The target is a bacterial ChlI/MoxR AAA lid domain-containing protein.

Target sequence: MFNIKVDYPSEEEEFEIVDTTTSREAATPVNVLSADDIVNIQRLIRRVPVSEHVLKYAVKLVRTSRDENLDDIGGYLSWGAGPRAGQYLILGSKARAIMMGRTTCDIEDVRAVAYPVLRHRLVTNFRAEADGVTADDLIGRLLEKVEP

Starting minibinder: MSGDDRTEAFKEALMEQFGADEEEAEIIIRFIEKVRKLRERGKKSGRDARDVEDDFLIFLFDPDDGFDRRYRRR

Predicted complex (target, then binder):
């Protein structure tokens, strides 16, 4: 299996800068996660439980992104987040919990993954481009407006 | 409780709560340790810990969502 090396050049550059001091962990093949390891990690992440409260919060974020009456958010969007965004918010929250050494995910995890999950699922309009408003700006406003 | 004790407790929790076998649990532990080390190096180089977390989330996710968002706009 192929790692998507070309798809994250900035990550590679940062690893090279950090590793100029010859980090042993990054340089040894035994520390590299295999494709099979990634599949196993993904499988375990899906087993992380999620409460109804966390589920409702993720859904509320997605639905609010579609609210055209919010001029400071929906007024900058051609499209709010699609139906799969809620699933990715929860999956990302579970992944973050595992990365932090926890077996449960919480509101904090949803808020943290909102940026990488929603960044590519919100479609900004011409007004956003004209005003210099980015998807990340709108995600921040969304997180401020939606209470857990 | 020491860092090694916390790691062993988490490993046992993975096995008990998620039905992971020992090999699966060890893969997760190695993954967590790699993430922690990268976050520590990022702090020393001024990189935001969230950028490191985002890179791992993108790495773990299936990138097939391009069909849904882009094709609808034309």
């Amino acid at each position: 299996m192929f790692n998507i090396k070309v798809d994250y050049p900035s990550e590679e550059e940062e690893f090279e800068i950090v590793d100029t001091t010859t980090s042993r962990e990054a340089a040894t093949p035994v520390n590299v996660l295999s494709a099979d390891d990634i599949v196993n990690i993904q499988r375990l992440i899906r087993r992380v439980p999620v409460s109804e409260h966390v589920l409702k919060y993720a859904v509320k974020l997605v639905r609010t992104s579609r609210d055209e009456n919010l001029d400071d958010i929906g007024g900058y969007l051609s499209w709010g987040a699609g139906p799969r965004a809620g699933q990715y918010l929860i999956l990302g929250s579970k992944a973050r919990a595992i990365m932090m050494g926890r077996t449960t995910c919480d509101i904090e995890d949803v808020r943290a993954v909102a940026y990488p999950v929603l960044r590519h699922r919100l479609v900004t309009n011409f007004r956003a481009e004209a005003d210099g408003v980015t998807a990340d700006d709108l995600i921040g406003r969304l997180l401020e407006k939606v209470e857990p | 409780m020491s860092g090694d004790d916390r790691t062993e407790a988490f490993k046992e929790a993975l096995m008990e709560q998620f039905g992971a076998d020992e090999e699966e649990a060890e893969i997760i532990i190695r993954f967590i340790e790699k993430v922690r080390k990268l976050r520590e190096r990022g702090k020393k180089s001024g990189r935001d810990a969230r950028d490191v977390e985002d890179d791992f989330l993108i790495f773990l996710f299936d990138p097939d969502d391009g069909f849904d968002r882009r094709y609808r706009r034309r």

All structures and binding effects described here are computed, not measured.

## Variant 1

The variant combining binder replacements Phe10 to Asp and Glu53 to Gln shows poorer predicted binding. In the starting design, our template, Phe10 lies against the target's Gly101–Thr103 loop and Glu53 forms a salt bridge with target Arg96. With ring and bridge both removed, no reliable complex emerges, and either loss could be responsible.

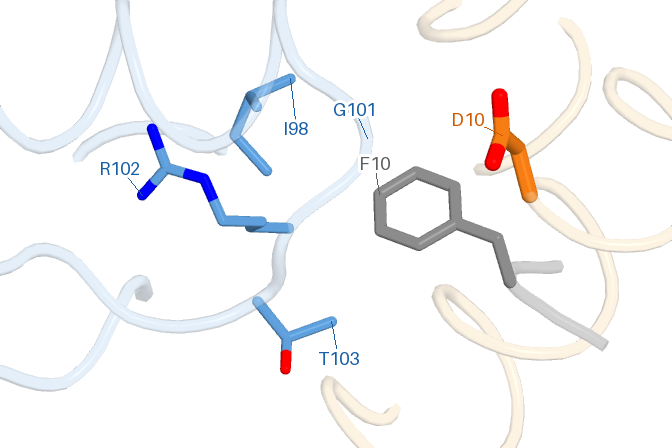
Binder Phe10 to Asp beside target Ile98 and Gly101–Thr103, with the old side chain gray, the new one orange and target residues blue. In every panel, a dashed line is a polar contact in that particular model; the text counts only contacts that most of the models share.

## Variant 2

The predicted outcome of Phe10 to Asn with Ile27 to Met is a loss of binding. Ile27, on binder helix 2, originally touches target Asp37 and Ile41. The variant cannot be placed with confidence, perhaps because a small amide poorly replaces the ring, though the flexible methionine may contribute.

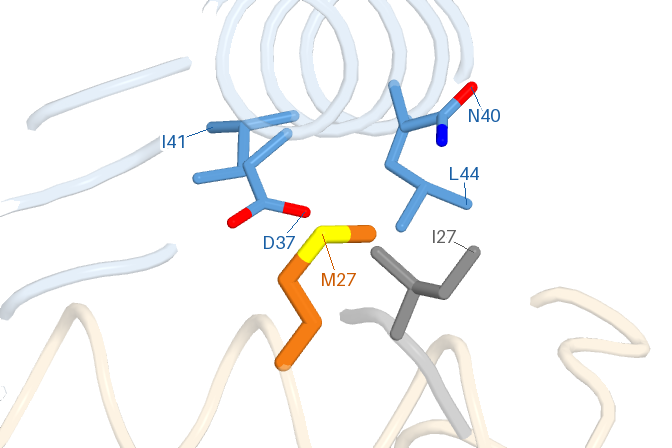
Binder Ile27 to Met near target Asp37, Asn40, Ile41 and Leu44.

## Variant 3

Carrying Arg30 to Pro and Phe59 to Arg, the binder is predicted to bind less well than the template, and its pose is uncertain. Arg30 only grazes target Val30, but proline could disrupt helix 2. Meanwhile, a charge replaces the ring that rested on target Ile38.

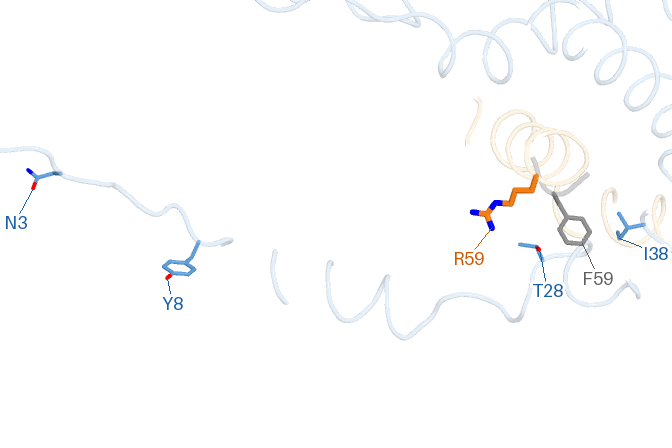
Binder Phe59 to Arg with target Tyr8, Thr28 and Ile38.

## Variant 4

The Phe10 to Asn, Phe61 to Asp variant shows weaker computed binding, with no dependable pose. Phe61, on binder helix 3, sits against target Tyr88 and Leu91, where a carboxylate would probably be costly to bury. Its effect cannot be separated from that of Asn10.

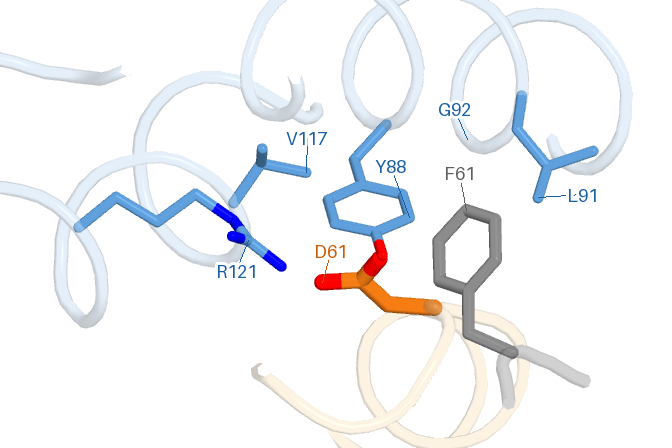
Binder Phe61 to Asp near target Tyr88, Leu91 and Val117.

## Variant 5

For Glu53 to Tyr with Phe61 to Val, the predicted outcome is little change. Tyr53 trades the salt bridge to target Arg96 for contact with target Met99 and Met100, while Val61 keeps Leu91 but loses Tyr88. The binder shifts and makes new contacts through Leu57 and Ile58, which may compensate. We keep the starting template.

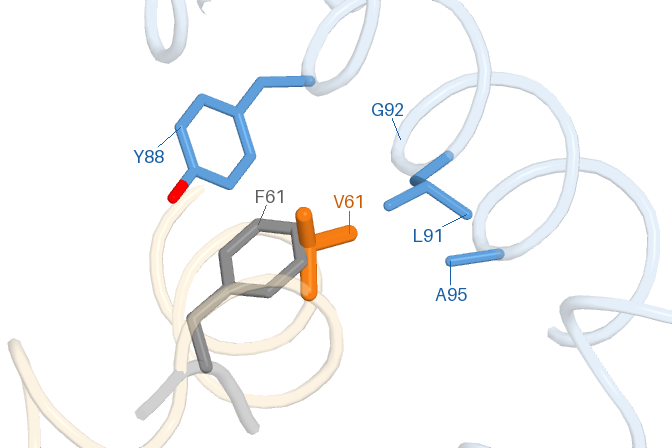
Binder Phe61 to Val near target Tyr88 and Leu91, with the old binder overlaid on the new pose.

## Variant 6

With Phe10 to Tyr and Lys37 to Arg, the binder roughly matches the template in predicted binding. Tyr10 preserves the packing on the target loop and adds a hydrogen bond to its Arg102 backbone, so another aromatic ring seems acceptable. Arg37 loses the lysine's faint contact with target Glu25. Neither is kept.

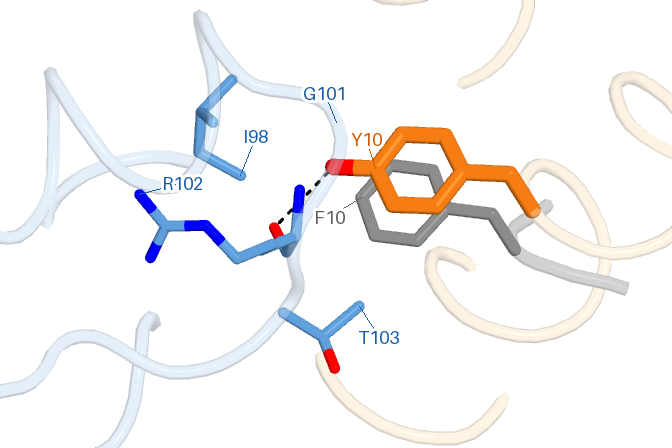
Binder Phe10 to Tyr beside target Ile98 and Gly101–Thr103.

## Variant 7

The Phe10 to Glu, Phe31 to Ile variant shows reduced predicted binding and no trustworthy pose. Phe31 spans target Leu33, Ile41 and Met99, a patch that isoleucine may be too short to cover. Every nonaromatic replacement at binder position 10 has now accompanied a loss, though always alongside another change.

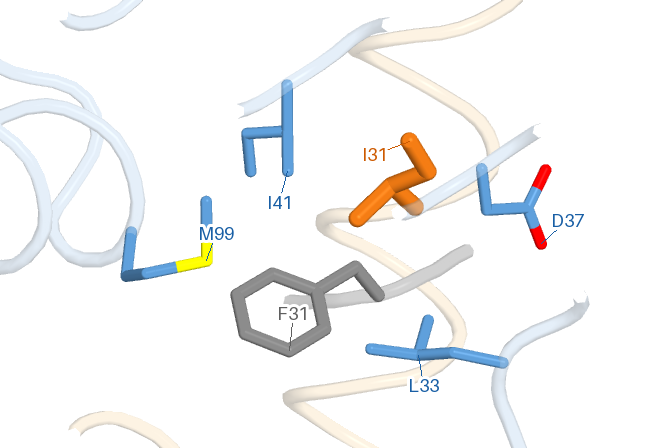
Binder Phe31 to Ile among target Leu33, Ile41 and Met99.

## Variant 8

The computed outcome of Asp55 to Asn with Asp65 to Asn is essentially no change, and the template stands. Asp55 has no persistent target contact, Asp65 only brushes target Arg121, and neither asparagine finds a partner. These charges appear dispensable.

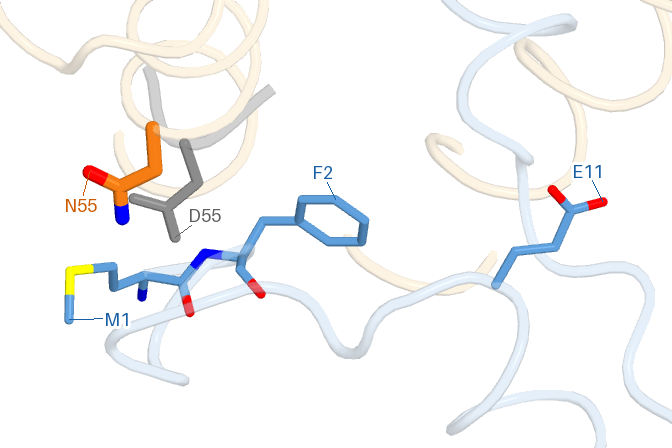
Binder Asp55 to Asn with target Met1, Phe2 and Glu11.

## Variant 9

Carrying Phe18 to Leu and Phe61 to Met, the binder is greatly improved in predicted binding and becomes the template. Leu18, on helix 1, gives up target Pro49 and gains Leu44, retaining Val48, Thr103 and a backbone hydrogen bond with Arg47. Met61 keeps target Tyr88 and Leu91.

As the pose shifts, the backbone of binder Gly19 also bonds to target Arg47, and binder Leu60 reaches target Ile45 and Met99. Slimmer hydrophobic side chains may let the helices seat better, but the two replacements share the credit.

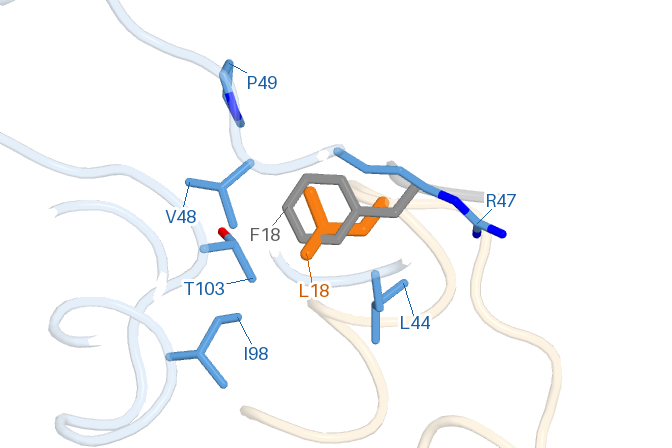
Binder Phe18 to Leu among target Leu44, Arg47, Val48, Pro49 and Thr103.

## Variant 10

The Ala13 to Ser, Leu18 to Tyr variant shows much poorer predicted binding. Ser13, like alanine, just skims target Thr103. Tyr18 regains target Pro49 and hydrogen-bonds to the Thr103 backbone, yet binder Gly19 loses its bond to target Arg47, and binder Phe10 and Ile32 leave target Ile98. The ring may gain locally at the expense of the overall fit.

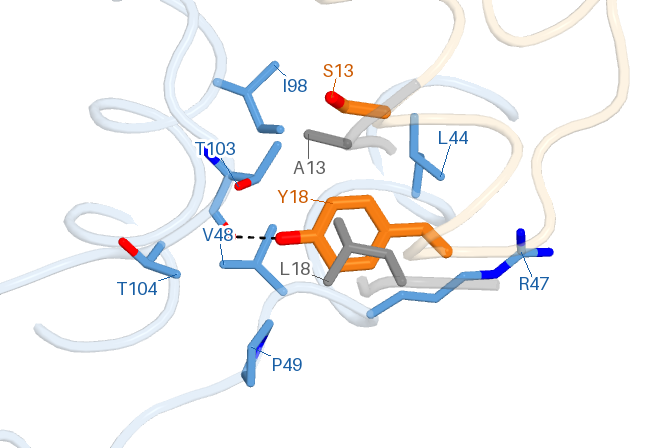
Binder Leu18 to Tyr and Ala13 to Ser near target Leu44, Arg47, Pro49 and Thr103.

## Variant 11

The predicted outcome of Leu14 to Asp with Phe67 to Tyr is a large loss, leaving no convincing pose. Leu14 only lightly touches target Leu44, Ile98 and Thr103, but a charge in these largely nonpolar surroundings could upset the interface or the binder's fold. The hydroxyl added to Phe67, which contacts target His120, might also matter.

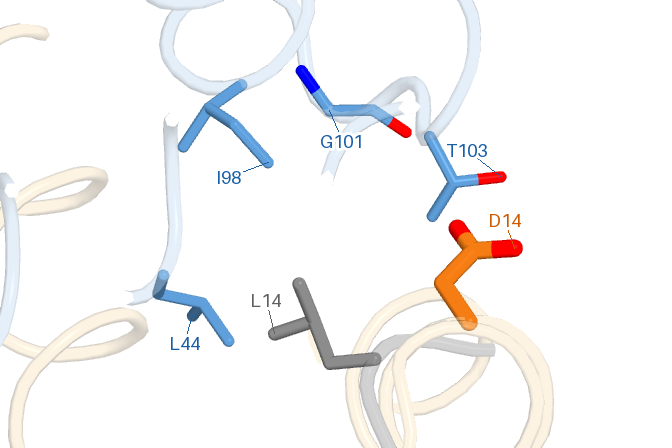
Binder Leu14 to Asp near target Leu44, Ile98 and Thr103.

## Variant 12

Bearing Phe31 to Lys and Asp65 to Ile, the binder is impaired in predicted binding. Lys31 keeps target Leu33 but loses Ile41, and Ile65 makes no lasting contact. Binder Gly19 also loses its bond to target Arg47. The likelier cause is lysine's poor match to the hydrophobic patch.

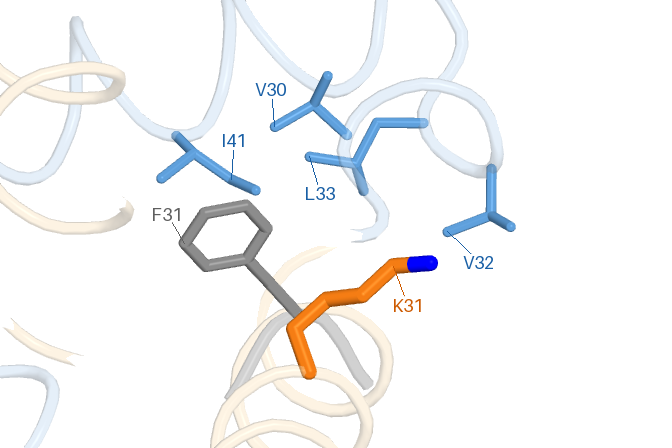
Binder Phe31 to Lys near target Leu33 and Ile41.

## Variant 13

The Phe10 to Tyr, Asp62 to Asn variant shows about the same predicted binding and is not adopted. Tyr10 hydrogen-bonds to the target backbone at Ile98 and Arg102, while Asn62 drops a marginal contact with target Tyr88. Lost packing at binder positions 10, 18 and 32 may offset the new bonds.

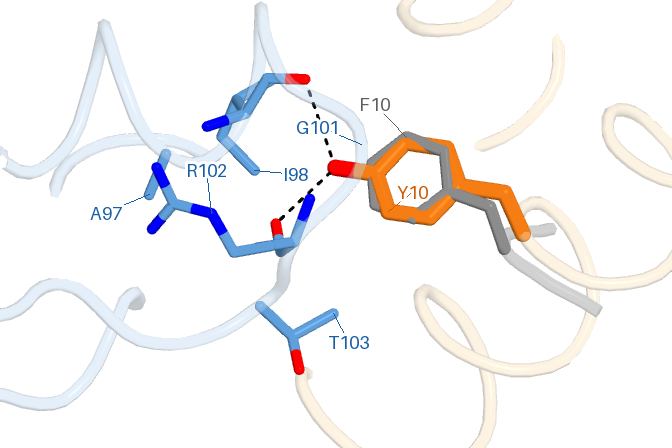
Binder Phe10 to Tyr beside target Ile98, Gly101 and Arg102.

## Variant 14

The computed outcome of Leu57 to Val with Asp65 to Pro is improved binding, giving a new template. Val57 keeps target Gly92 and Val113 but releases Ala95, Arg96 and Met99. Pro65, at the start of helix 4, where proline is easily accommodated, rests on target Ile38 and Gln42, which aspartate did not reach.

Binder Ile58 now meets target Pro116, and the backbone of binder Asp62 bonds to target Gln42. Either replacement could drive this repositioning.

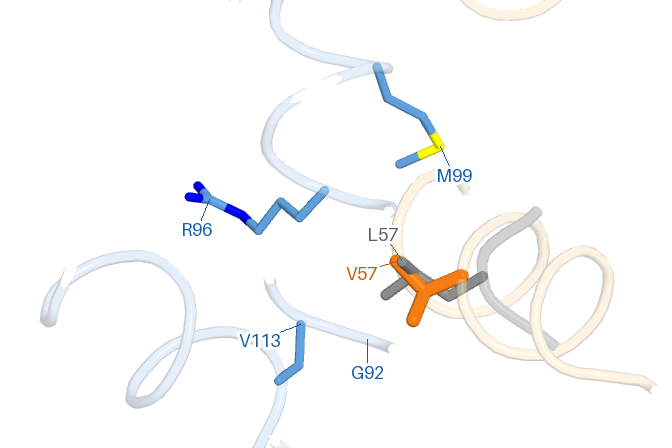
Binder Leu57 to Val near target Gly92, Arg96, Met99 and Val113, with the old binder overlaid on the new pose.

## Variant 15

With Arg47 to Lys and Arg69 to Lys, the binder is about level with the template in predicted binding, so neither is retained. Binder Arg47 scarcely reaches target Phe2, and Arg69 and both lysines lack stable contacts. That fits conservative changes at peripheral positions.

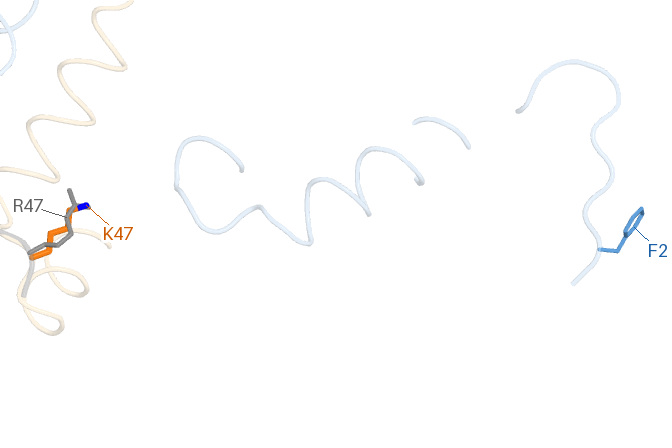
Binder Arg47 to Lys with target Phe2.

## Variant 16

The Ile28 to Thr, Leu38 to Tyr variant shows better predicted binding and takes over as template. Thr28 keeps only target Leu44, losing Ile41 and Ile98, and Tyr38 holds no consistent contact where leucine grazed target Phe2. These local contacts do not explain the gain. It may come from the shifted pose, which brings binder Phe31 onto target Ile38, and binder Glu53 and Val57 onto target Met99.

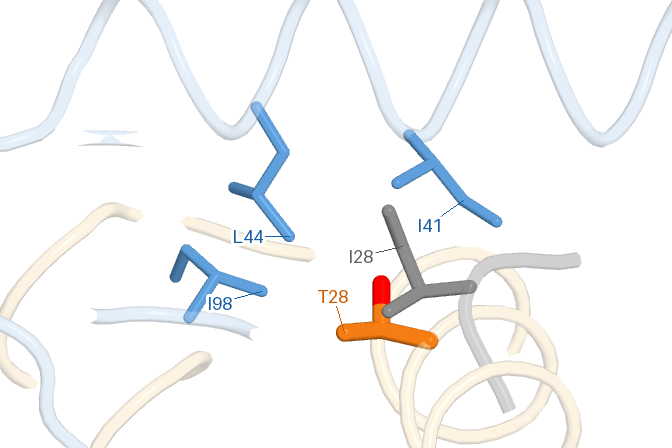
Binder Ile28 to Thr near target Ile41, Leu44 and Ile98.

## Variant 17

The predicted outcome of Arg70 to Ala with Arg72 to Met is no appreciable change, and the template stays. These positions near the binder's C-terminus offer only Arg72's glancing contact with target Tyr88, and neither new side chain engages the target.

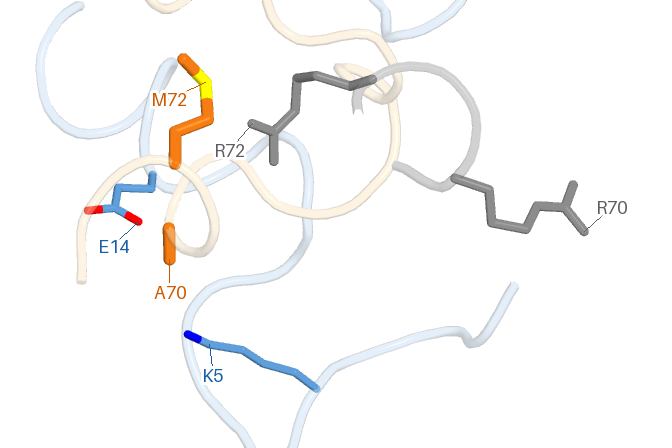
Binder Arg72 to Met and Arg70 to Ala with target Lys5 and Glu14, the old binder overlaid on the new pose.

## Variant 18

Carrying Lys34 to Val and Lys37 to Arg, the binder is improved in predicted binding, and both are kept. Position 34 moves from target Leu33 to Phe15, a suitable nonpolar partner for valine, and binder Phe59 gains target Glu11. Arg37 merely brushes target Val30 and Asn31, so valine is the likelier contributor, although it is not tested alone.

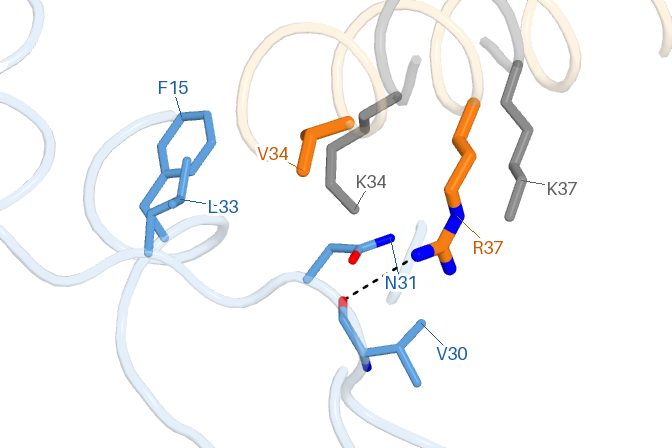
Binder Lys34 to Val and Lys37 to Arg near target Phe15, Val30, Asn31 and Leu33.

## What the target wants

Variant 18 is the best design overall, with a confidently modelled interface and far better predicted binding than the start.

Final sequence: MSGDDRTEAFKEALMEQLGADEEEAEITIRFIEVVRRYRERGKKSGRDARDVEDDFVIFLMDPDPGFDRRYRRR

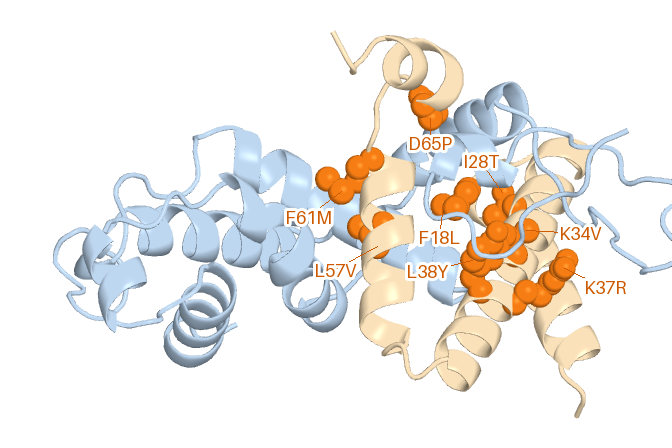
The final complex, with the target pale blue, the binder pale orange and side chains differing from the start as orange spheres.

The predictions favor a largely hydrophobic interface. On binder helix 1, they favor an aromatic residue at 10 against the target's Gly101–Thr103 loop, a nonpolar residue at 14, and leucine rather than a ring at 18, with the backbone at 18 and 19 bonded to target Arg47.

On helix 2, they favor Phe31 over target Leu33, Ile38 and Ile41, and Val34 against target Phe15. Thr28 suffices beside target Leu44, and in the final model Tyr38 hydrogen-bonds to target Glu14.

On helix 3, binder Phe56, Val57 and Leu60 gather around target Met99, while Phe59 covers target Ile38 and Met61 lies on target Tyr88 and Leu91. The binder's Leu60 and Asp62 backbones and Pro65 engage target Gln42.

The models argue against charges at binder positions 10, 14, 31, 59 and 61, and against proline within helix 2. Extra hydrogen bonds that accompany lost packing, and changes to peripheral charges, bring no predicted benefit. Because all replacements come in pairs, each single-position preference remains an inference.